Engineer: The target is a bacterial DUF5615 domain-containing protein: MRCLVDAQLPRRMARWFVEMGHDAVHTLDLPLGNRTPDAEIVAVAMREQRVVVTKDDDFVRSFLLSGEPSALLLIATGNISNLELEKIMRINMASIEMALAAHHFVELQRDTLVVHA

The starting minibinder is: PPPRKATPADEEAIAERMRPLLDAAVARGLTEKRQRLLVRNFVKAIMRKNGIDDEAAFQRMVARSMQYIRENQ

The predicted pose of the binder on its target:
């Protein structure tokens, strides 16, 4: 799958996606880096057909109110180490990909994957 | 701090925080399915941010929010 990882998530998460066979870009690698406004993140994701990967409720609000971004992976694992987050991501990657092939709003929790819509 | 139950003041604060989102949902004419997703997700998010773990309060606030949308569309 094709992903755009929000600046609030580790840059290395884009690498985890790539190592598992996906196409991922991190927001820090965009021209404006961490200054990239949310509207530009949405525009890039829509233009490049990327799932926005985020911890940020503002993207959830925009998805639900406006339908943009068109696909969203919400990371709701709480305050955990990057090592623990990597484990959760790798364990759940096939399920995440399957869910996002059929649905547009998926939430990854520490112990479960929730399909919203 | 450990999670706590909602007080009536907590429920009023949640309703106040939800109000702009509910007004936006009405203005955009969201389907009932999207209204329910919005309400459930953001009531839960507000409660979690305030350390509240109270299923009865969650259900009351969802119902209150959905009723607000019905009354204003």
């Amino acid at each position: 799958m094709r992903c755009l990882v929000d600046a609030q998530l580790p840059r290395r998460m884009a690498r985890w996606f790539v190592e598992m066979g996906h196409d991922a870009v991190h927001t820090l690698d965009l021209p404006l880096g961490n200054r990239t406004p949310d509207a530009e993140i949405v525009a890039v994701a829509m233009r490049e057909q990327r799932v926005v990967v985020t911890k940020d409720d503002d993207f959830v609000r925009s998805f639900l109110l406006s339908g943009e971004p068109s696909a969203l992976l919400l990371i709701a694992t709480g305050n955990i180490s990057n090592l623990e987050l990597e484990k959760i991501m790798r364990i759940n990657m096939a399920s995440i990909e399957m869910a996002l092939a059929a649905h547009h709003f998926v939430e990854l929790q520490r112990d479960t994957l929730v399909v919203h819509a | 701090p450990p999670p706590r139950k909602a007080t009536p003041a907590d429920e009023e604060a949640i309703a106040e925080r939800m109000r702009p989102l509910l007004d936006a949902a009405v203005a955009r004419g969201l389907t009932e399915k999207r209204q329910r997703l919005l309400v459930r997700n953001f009531v839960k998010a507000i409660m979690r941010k305030n350390g509240i773990d109270d299923e009865a309060a969650f259900q009351r606030m969802v119902a209150r929010s959905m009723q607000y949308i019905r009354e204003n569309q």

Analyst: All structures and outcomes here are computed predictions, with no binding measured.

Engineer: With the starting binder as the template, does changing its alanine 25 to serine and leucine 30 to arginine strengthen its hold?

Analyst: No, predicted binding gets weaker. The binder's loop residue Leu30 rests on target Leu65, which Ala25 in helix 1 only grazes. The variant has no reliable placement. Polar groups may suit that leucine poorly, but neither change is isolated.

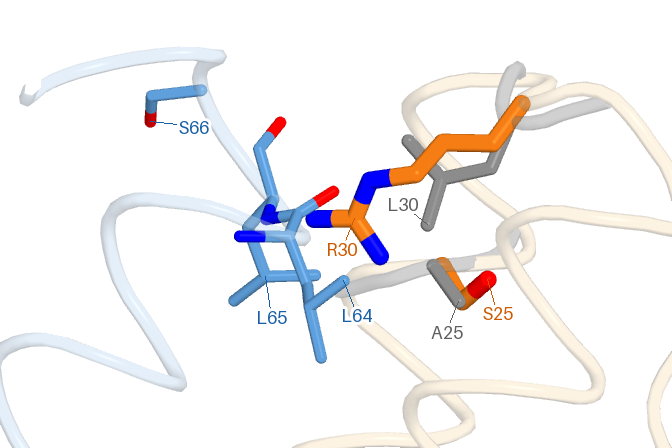
Alanine 25 to serine and leucine 30 to arginine on the template's pose, with old side chains gray, new ones orange, and target Leu64, Leu65 and Ser66 blue. These views use one predicted model apiece and draw its polar contacts as dashes; the discussion ignores those that don't recur across predictions.

Engineer: Is leucine 37 to phenylalanine with phenylalanine 42 to methionine an upgrade or a downgrade?

Analyst: A predicted downgrade. In the template's helix 2, Leu37 meets target Leu64 and His116, while Phe42 covers target Asp57, Val60 and Arg61. The variant's binding position is uncertain, suggesting that hydrophobicity alone is not enough and shape matters too.

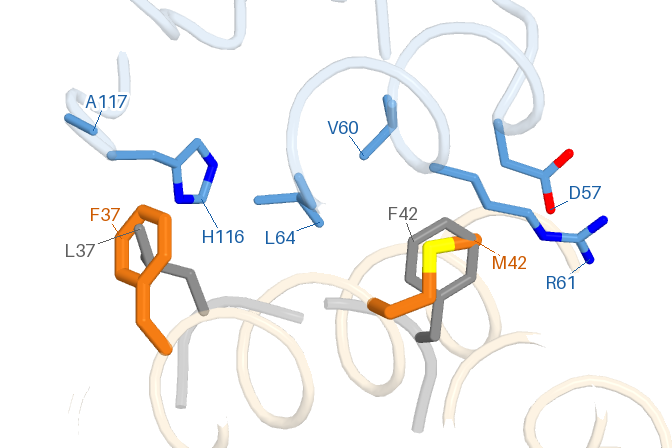
Leucine 37 to phenylalanine and phenylalanine 42 to methionine near target Val60, Arg61, Leu64 and His116.

Engineer: Is the interaction likely to be reinforced by alanine 24 to valine?

Analyst: No, it is predicted to be undermined. Ala24 in helix 1 sits against target Leu65, and with valine no dependable arrangement emerges. A branched side chain may crowd that spot or suit the helix less well.

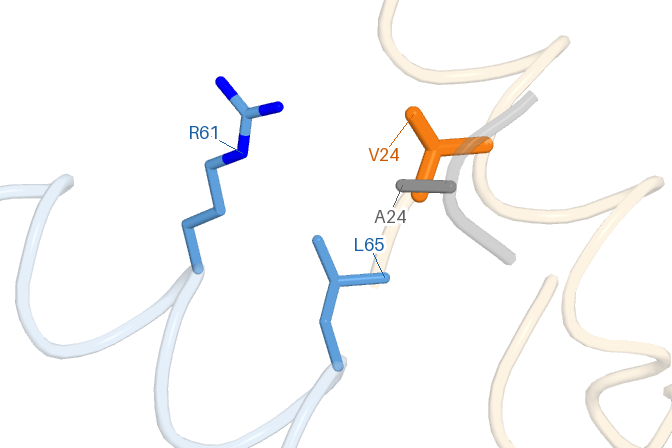
Alanine 24 to valine beside target Arg61 and Leu65.

Engineer: Do arginine 28 to valine and leucine 30 to tyrosine tighten the hold?

Analyst: No, modelled binding weakens. Both original residues touch target Leu65, and Arg28 in helix 1 also hydrogen-bonds to target Ser66. Valine's side chain cannot make that bond, which may help explain why the variant lacks a clear pose.

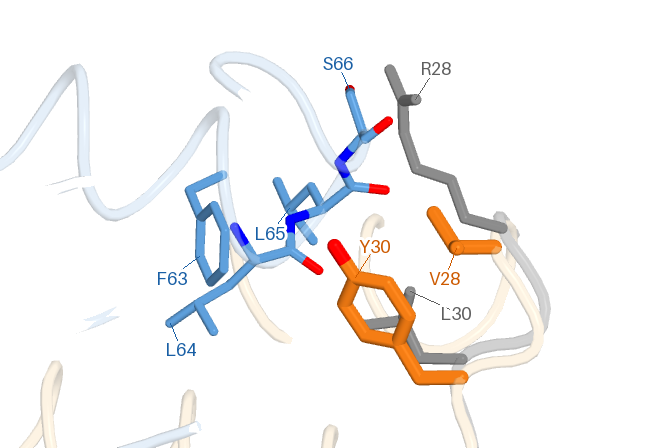
Arginine 28 to valine and leucine 30 to tyrosine, laid onto the template's pose near target Leu65 and Ser66.

Engineer: Is alanine 25 to methionine with arginine 28 to methionine an upgrade or a downgrade?

Analyst: Neither; a sideways move in the prediction. The binder sits differently, with Met25 against target Leu64 and Met28 against target Phe63, Leu64 and Ala117. This nonpolar packing may offset the contacts these positions lose with target Leu65 and Ser66. The template stays.

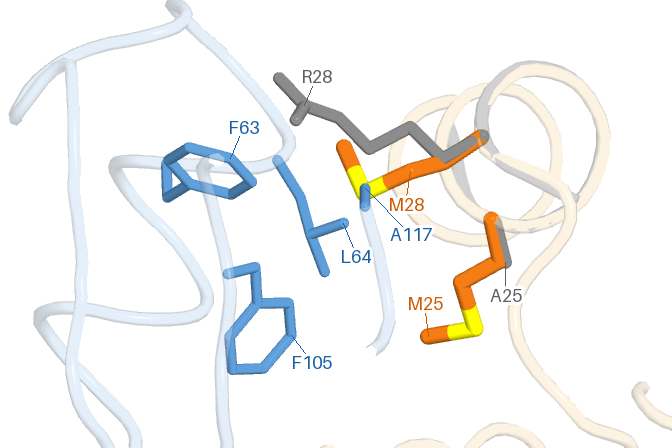
Alanine 25 to methionine and arginine 28 to methionine near target Phe63, Leu64 and Ala117, with the old binder laid onto the new pose.

Engineer: Is leucine 38 to glutamate likely to reinforce the interaction?

Analyst: No, it is expected to undermine it. Leu38 in helix 2 nestles against target Leu64 and Leu65. The variant cannot be placed with confidence, plausibly because burying a charge against two leucines is costly.

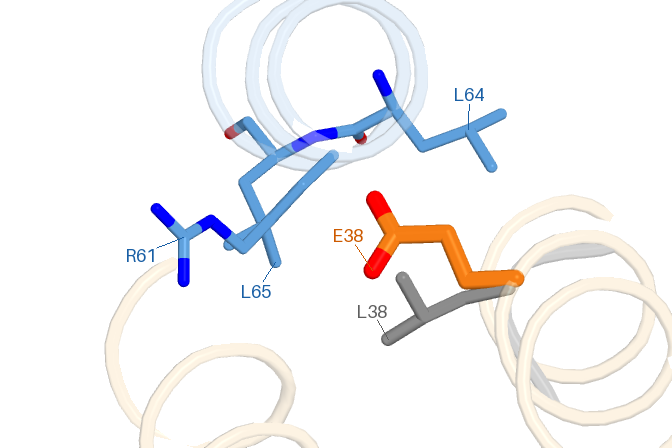
Leucine 38 to glutamate on the template's pose, near target Arg61, Leu64 and Leu65.

Engineer: Does leucine 30 to phenylalanine alone strengthen binding?

Analyst: No, computed binding gets weaker. Leucine's contact with target Leu65 gives way to an uncertain pose. Since phenylalanine is also nonpolar, this loop position may prefer leucine's size and shape.

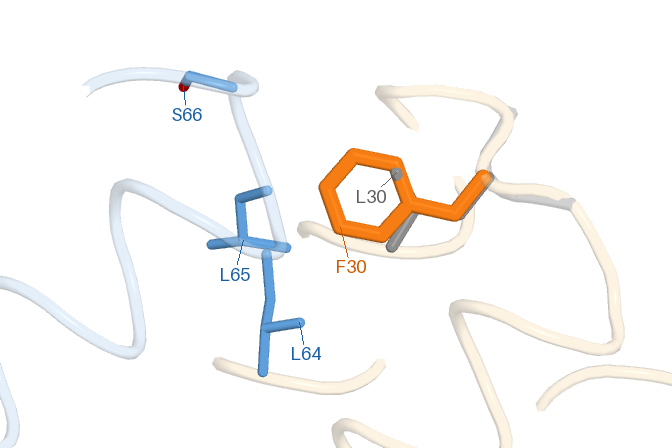
Leucine 30 to phenylalanine on the template's pose, beside target Leu64, Leu65 and Ser66.

Engineer: Upgrade or downgrade for arginine 28 to tryptophan with leucine 30 to tryptophan?

Analyst: A modelled downgrade, with no convincing placement. Two large rings may be too much around target Leu65, and the arginine that bonds to target Ser66 is gone.

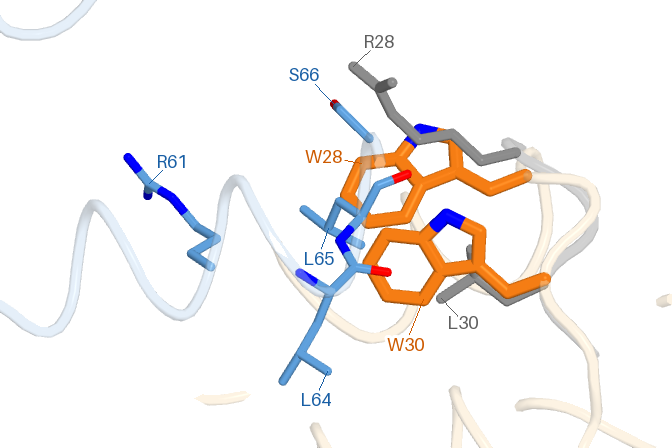
Arginine 28 to tryptophan and leucine 30 to tryptophan on the template's pose, near target Leu65 and Ser66.

Engineer: Is the interaction likely to be reinforced by lysine 49 to tyrosine?

Analyst: No, the prediction has it undermined. Lys49 in helix 2 forms a salt bridge with target Asp57. Neutral tyrosine cannot replace that charge pairing, which may be why the pose becomes unreliable.

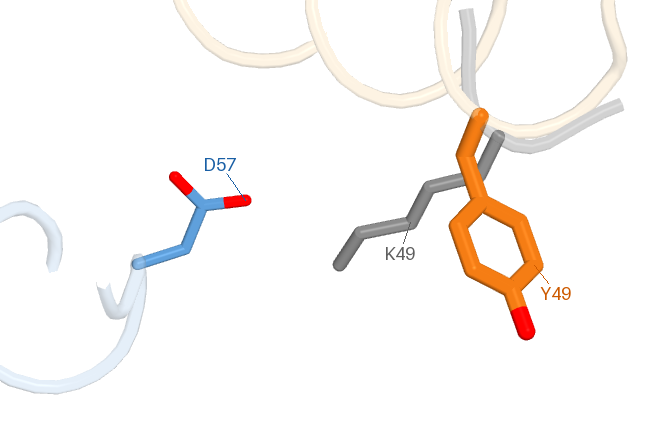
Lysine 49 to tyrosine beside target Asp57.

Engineer: Do leucine 38 to isoleucine and phenylalanine 42 to valine strengthen the hold?

Analyst: No, predicted binding weakens, and the placement is unclear. Isoleucine may fit target Leu64 and Leu65 less well than leucine, and valine may be too short to span target Asp57, Val60 and Arg61. Either could be responsible.

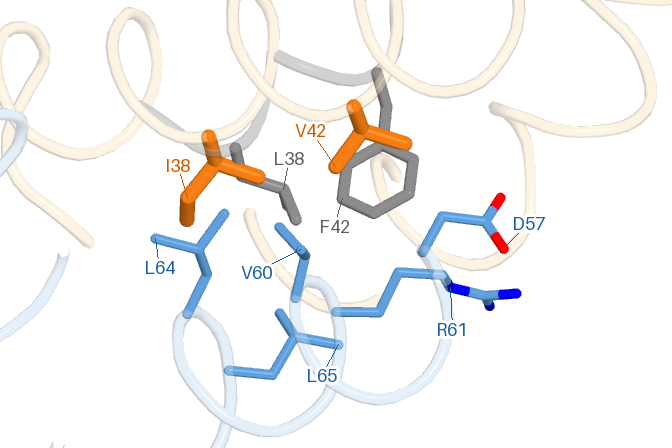
Leucine 38 to isoleucine and phenylalanine 42 to valine near target Val60, Arg61, Leu64 and Leu65.

Engineer: Is the asparagine 41 to tyrosine variant an upgrade or a downgrade?

Analyst: A large predicted upgrade. Asn41 in helix 2 touches only target Phe105. Tyr41 lies against target Asp57, Val60, Leu74 and Phe105, and hydrogen-bonds to that aspartate. Binder Arg34 also gains contact with target Leu64. The ring seems to fill a largely nonpolar hollow that asparagine leaves open. This variant becomes the template.

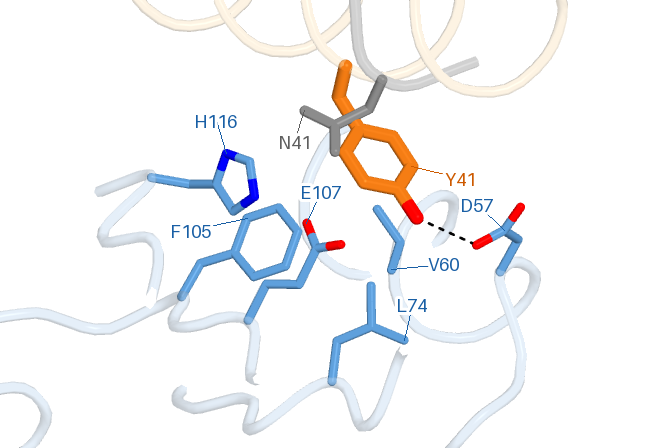
Asparagine 41 to tyrosine among target Asp57, Val60, Leu74 and Phe105.

Engineer: Is leucine 37 to lysine likely to reinforce the interaction?

Analyst: No, it is predicted to undermine it. Lys37 hydrogen-bonds to the backbone of target Ala117 but gives up leucine's packing with target Leu64 and His116. Binder Arg34 also loses its bond to the backbone of target Phe63 and its contact with target Leu64. One new bond apparently cannot repay those losses.

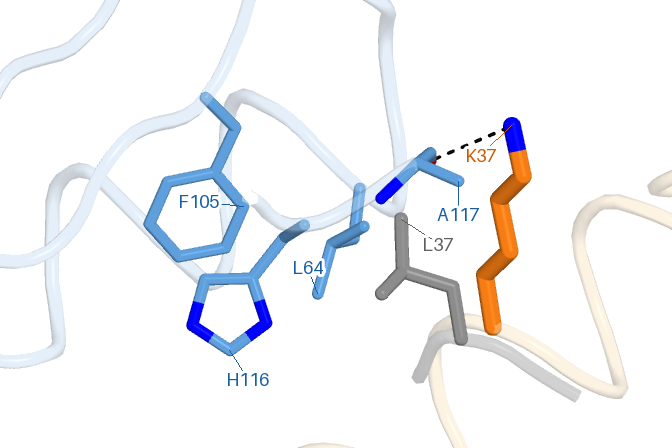
Leucine 37 to lysine near target Leu64, His116 and Ala117.

Engineer: Do tyrosine 41 to alanine and phenylalanine 42 to leucine strengthen binding?

Analyst: No, computed binding gets far weaker, with no trustworthy pose. Removing both rings probably strips away much of the packing across target Asp57, Val60, Arg61, Leu74 and Phe105, though each change's share is unknown.

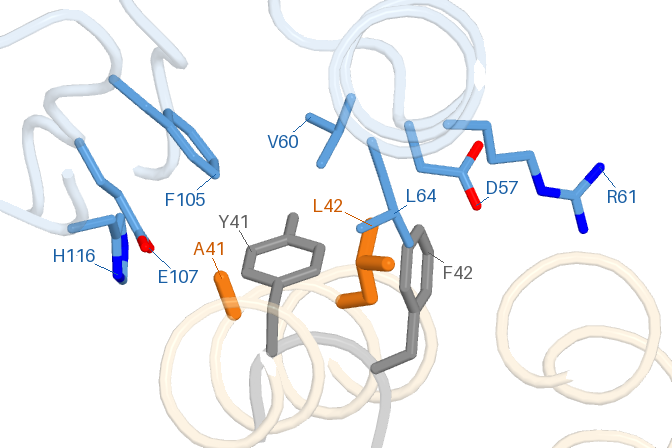
Tyrosine 41 to alanine and phenylalanine 42 to leucine near target Asp57, Val60, Arg61 and Phe105.

Engineer: Is alanine 25 to methionine with arginine 28 to histidine an upgrade or a downgrade?

Analyst: A large predicted downgrade, leaving the binder's position in doubt. In this template, Ala25 just brushes target Leu65, while Arg28 hydrogen-bonds to that residue's backbone and to target Ser66. Histidine may be too short to keep those bonds. Met25 is tolerated in an earlier variant, but with a different partner and pose, so it may contribute here too.

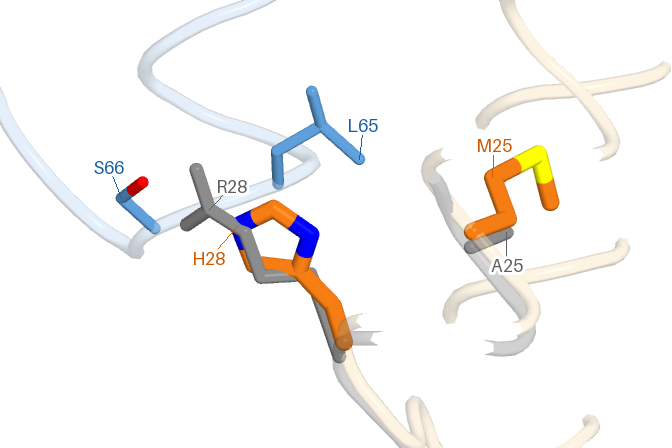
Alanine 25 to methionine and arginine 28 to histidine beside target Leu65 and Ser66.

Engineer: Is the interaction likely to be reinforced by leucine 22 to valine and tyrosine 41 to phenylalanine?

Analyst: Yes, the prediction has it reinforced. Phe41 keeps the packing against target Asp57, Val60, Leu74 and Phe105 without tyrosine's hydrogen bond, so the hydroxyl looks dispensable. Position 22 in helix 1 makes no lasting target contact with either side chain. The contacts don't explain the gain, and neither change can be credited alone. Both enter the template.

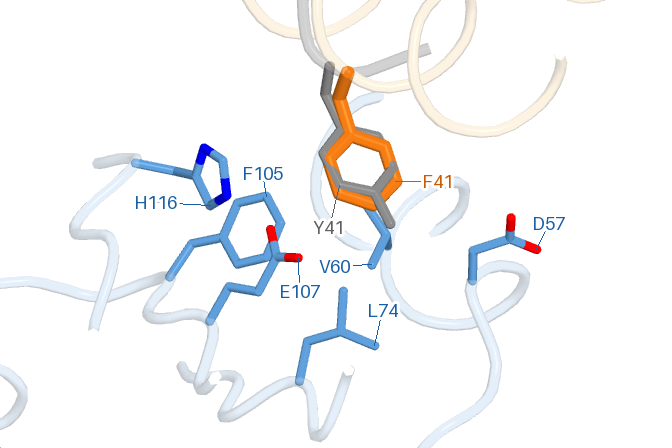
Tyrosine 41 to phenylalanine among target Asp57, Val60, Leu74 and Phe105.

Engineer: Do glycine 51 to asparagine and glutamine 59 to glutamate strengthen the hold?

Analyst: No, predicted binding stays roughly where it is. Position 51 is in a loop and 59 is in helix 3, and neither consistently touches the target before or after. The template stays.

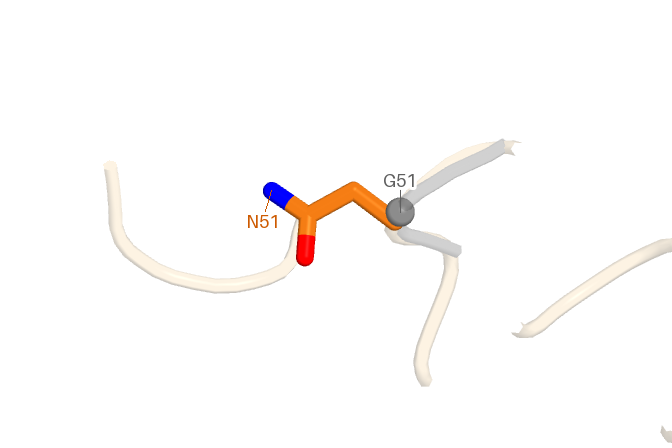
Glycine 51 to asparagine, with no target residue close enough to draw.

Engineer: Which design is best overall?

Analyst: The one carrying leucine 22 to valine and asparagine 41 to phenylalanine. It is predicted to bind far better than the start, with a confidently modelled interface: PPPRKATPADEEAIAERMRPLVDAAVARGLTEKRQRLLVRFFVKAIMRKNGIDDEAAFQRMVARSMQYIRENQ

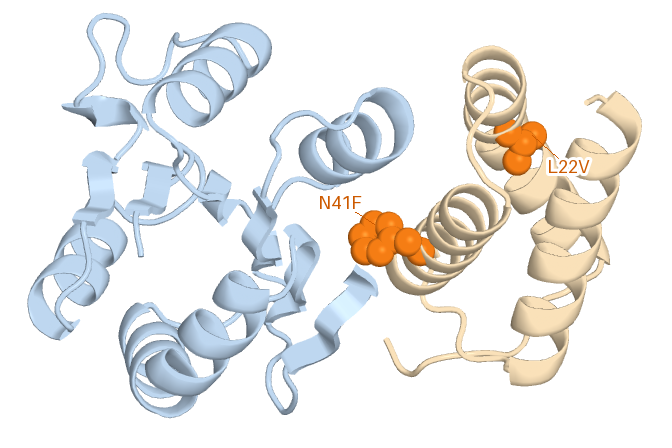
The final complex, with the target pale blue, the binder pale orange, and its changed side chains, Val22 and Phe41, as orange spheres.

Engineer: What does this target want from a binder?

Analyst: The predictions favor an aromatic ring at binder position 41, reaching target Val60, Leu74 and Phe105, with Phe42 alongside it. They favor leucines at binder positions 30, 37 and 38 and a small alanine at 24 around target Leu64 and Leu65, while binder Leu21 rests on target Arg61.

Long, basic side chains supply the polar contacts. Binder Arg28 bonds to target Ser66 and the Leu65 backbone, and binder Arg34 to the target's Phe63 backbone. Binder Arg48 and Lys49 pair with target Glu107 and Asp57, respectively. No variant tests binder positions 21, 34 or 48.

On the binder, the predictions disfavor charges in place of the interface leucines, extra bulk at 24 or 30, losing the positive charge at 49, and trading away the rings at 41 and 42.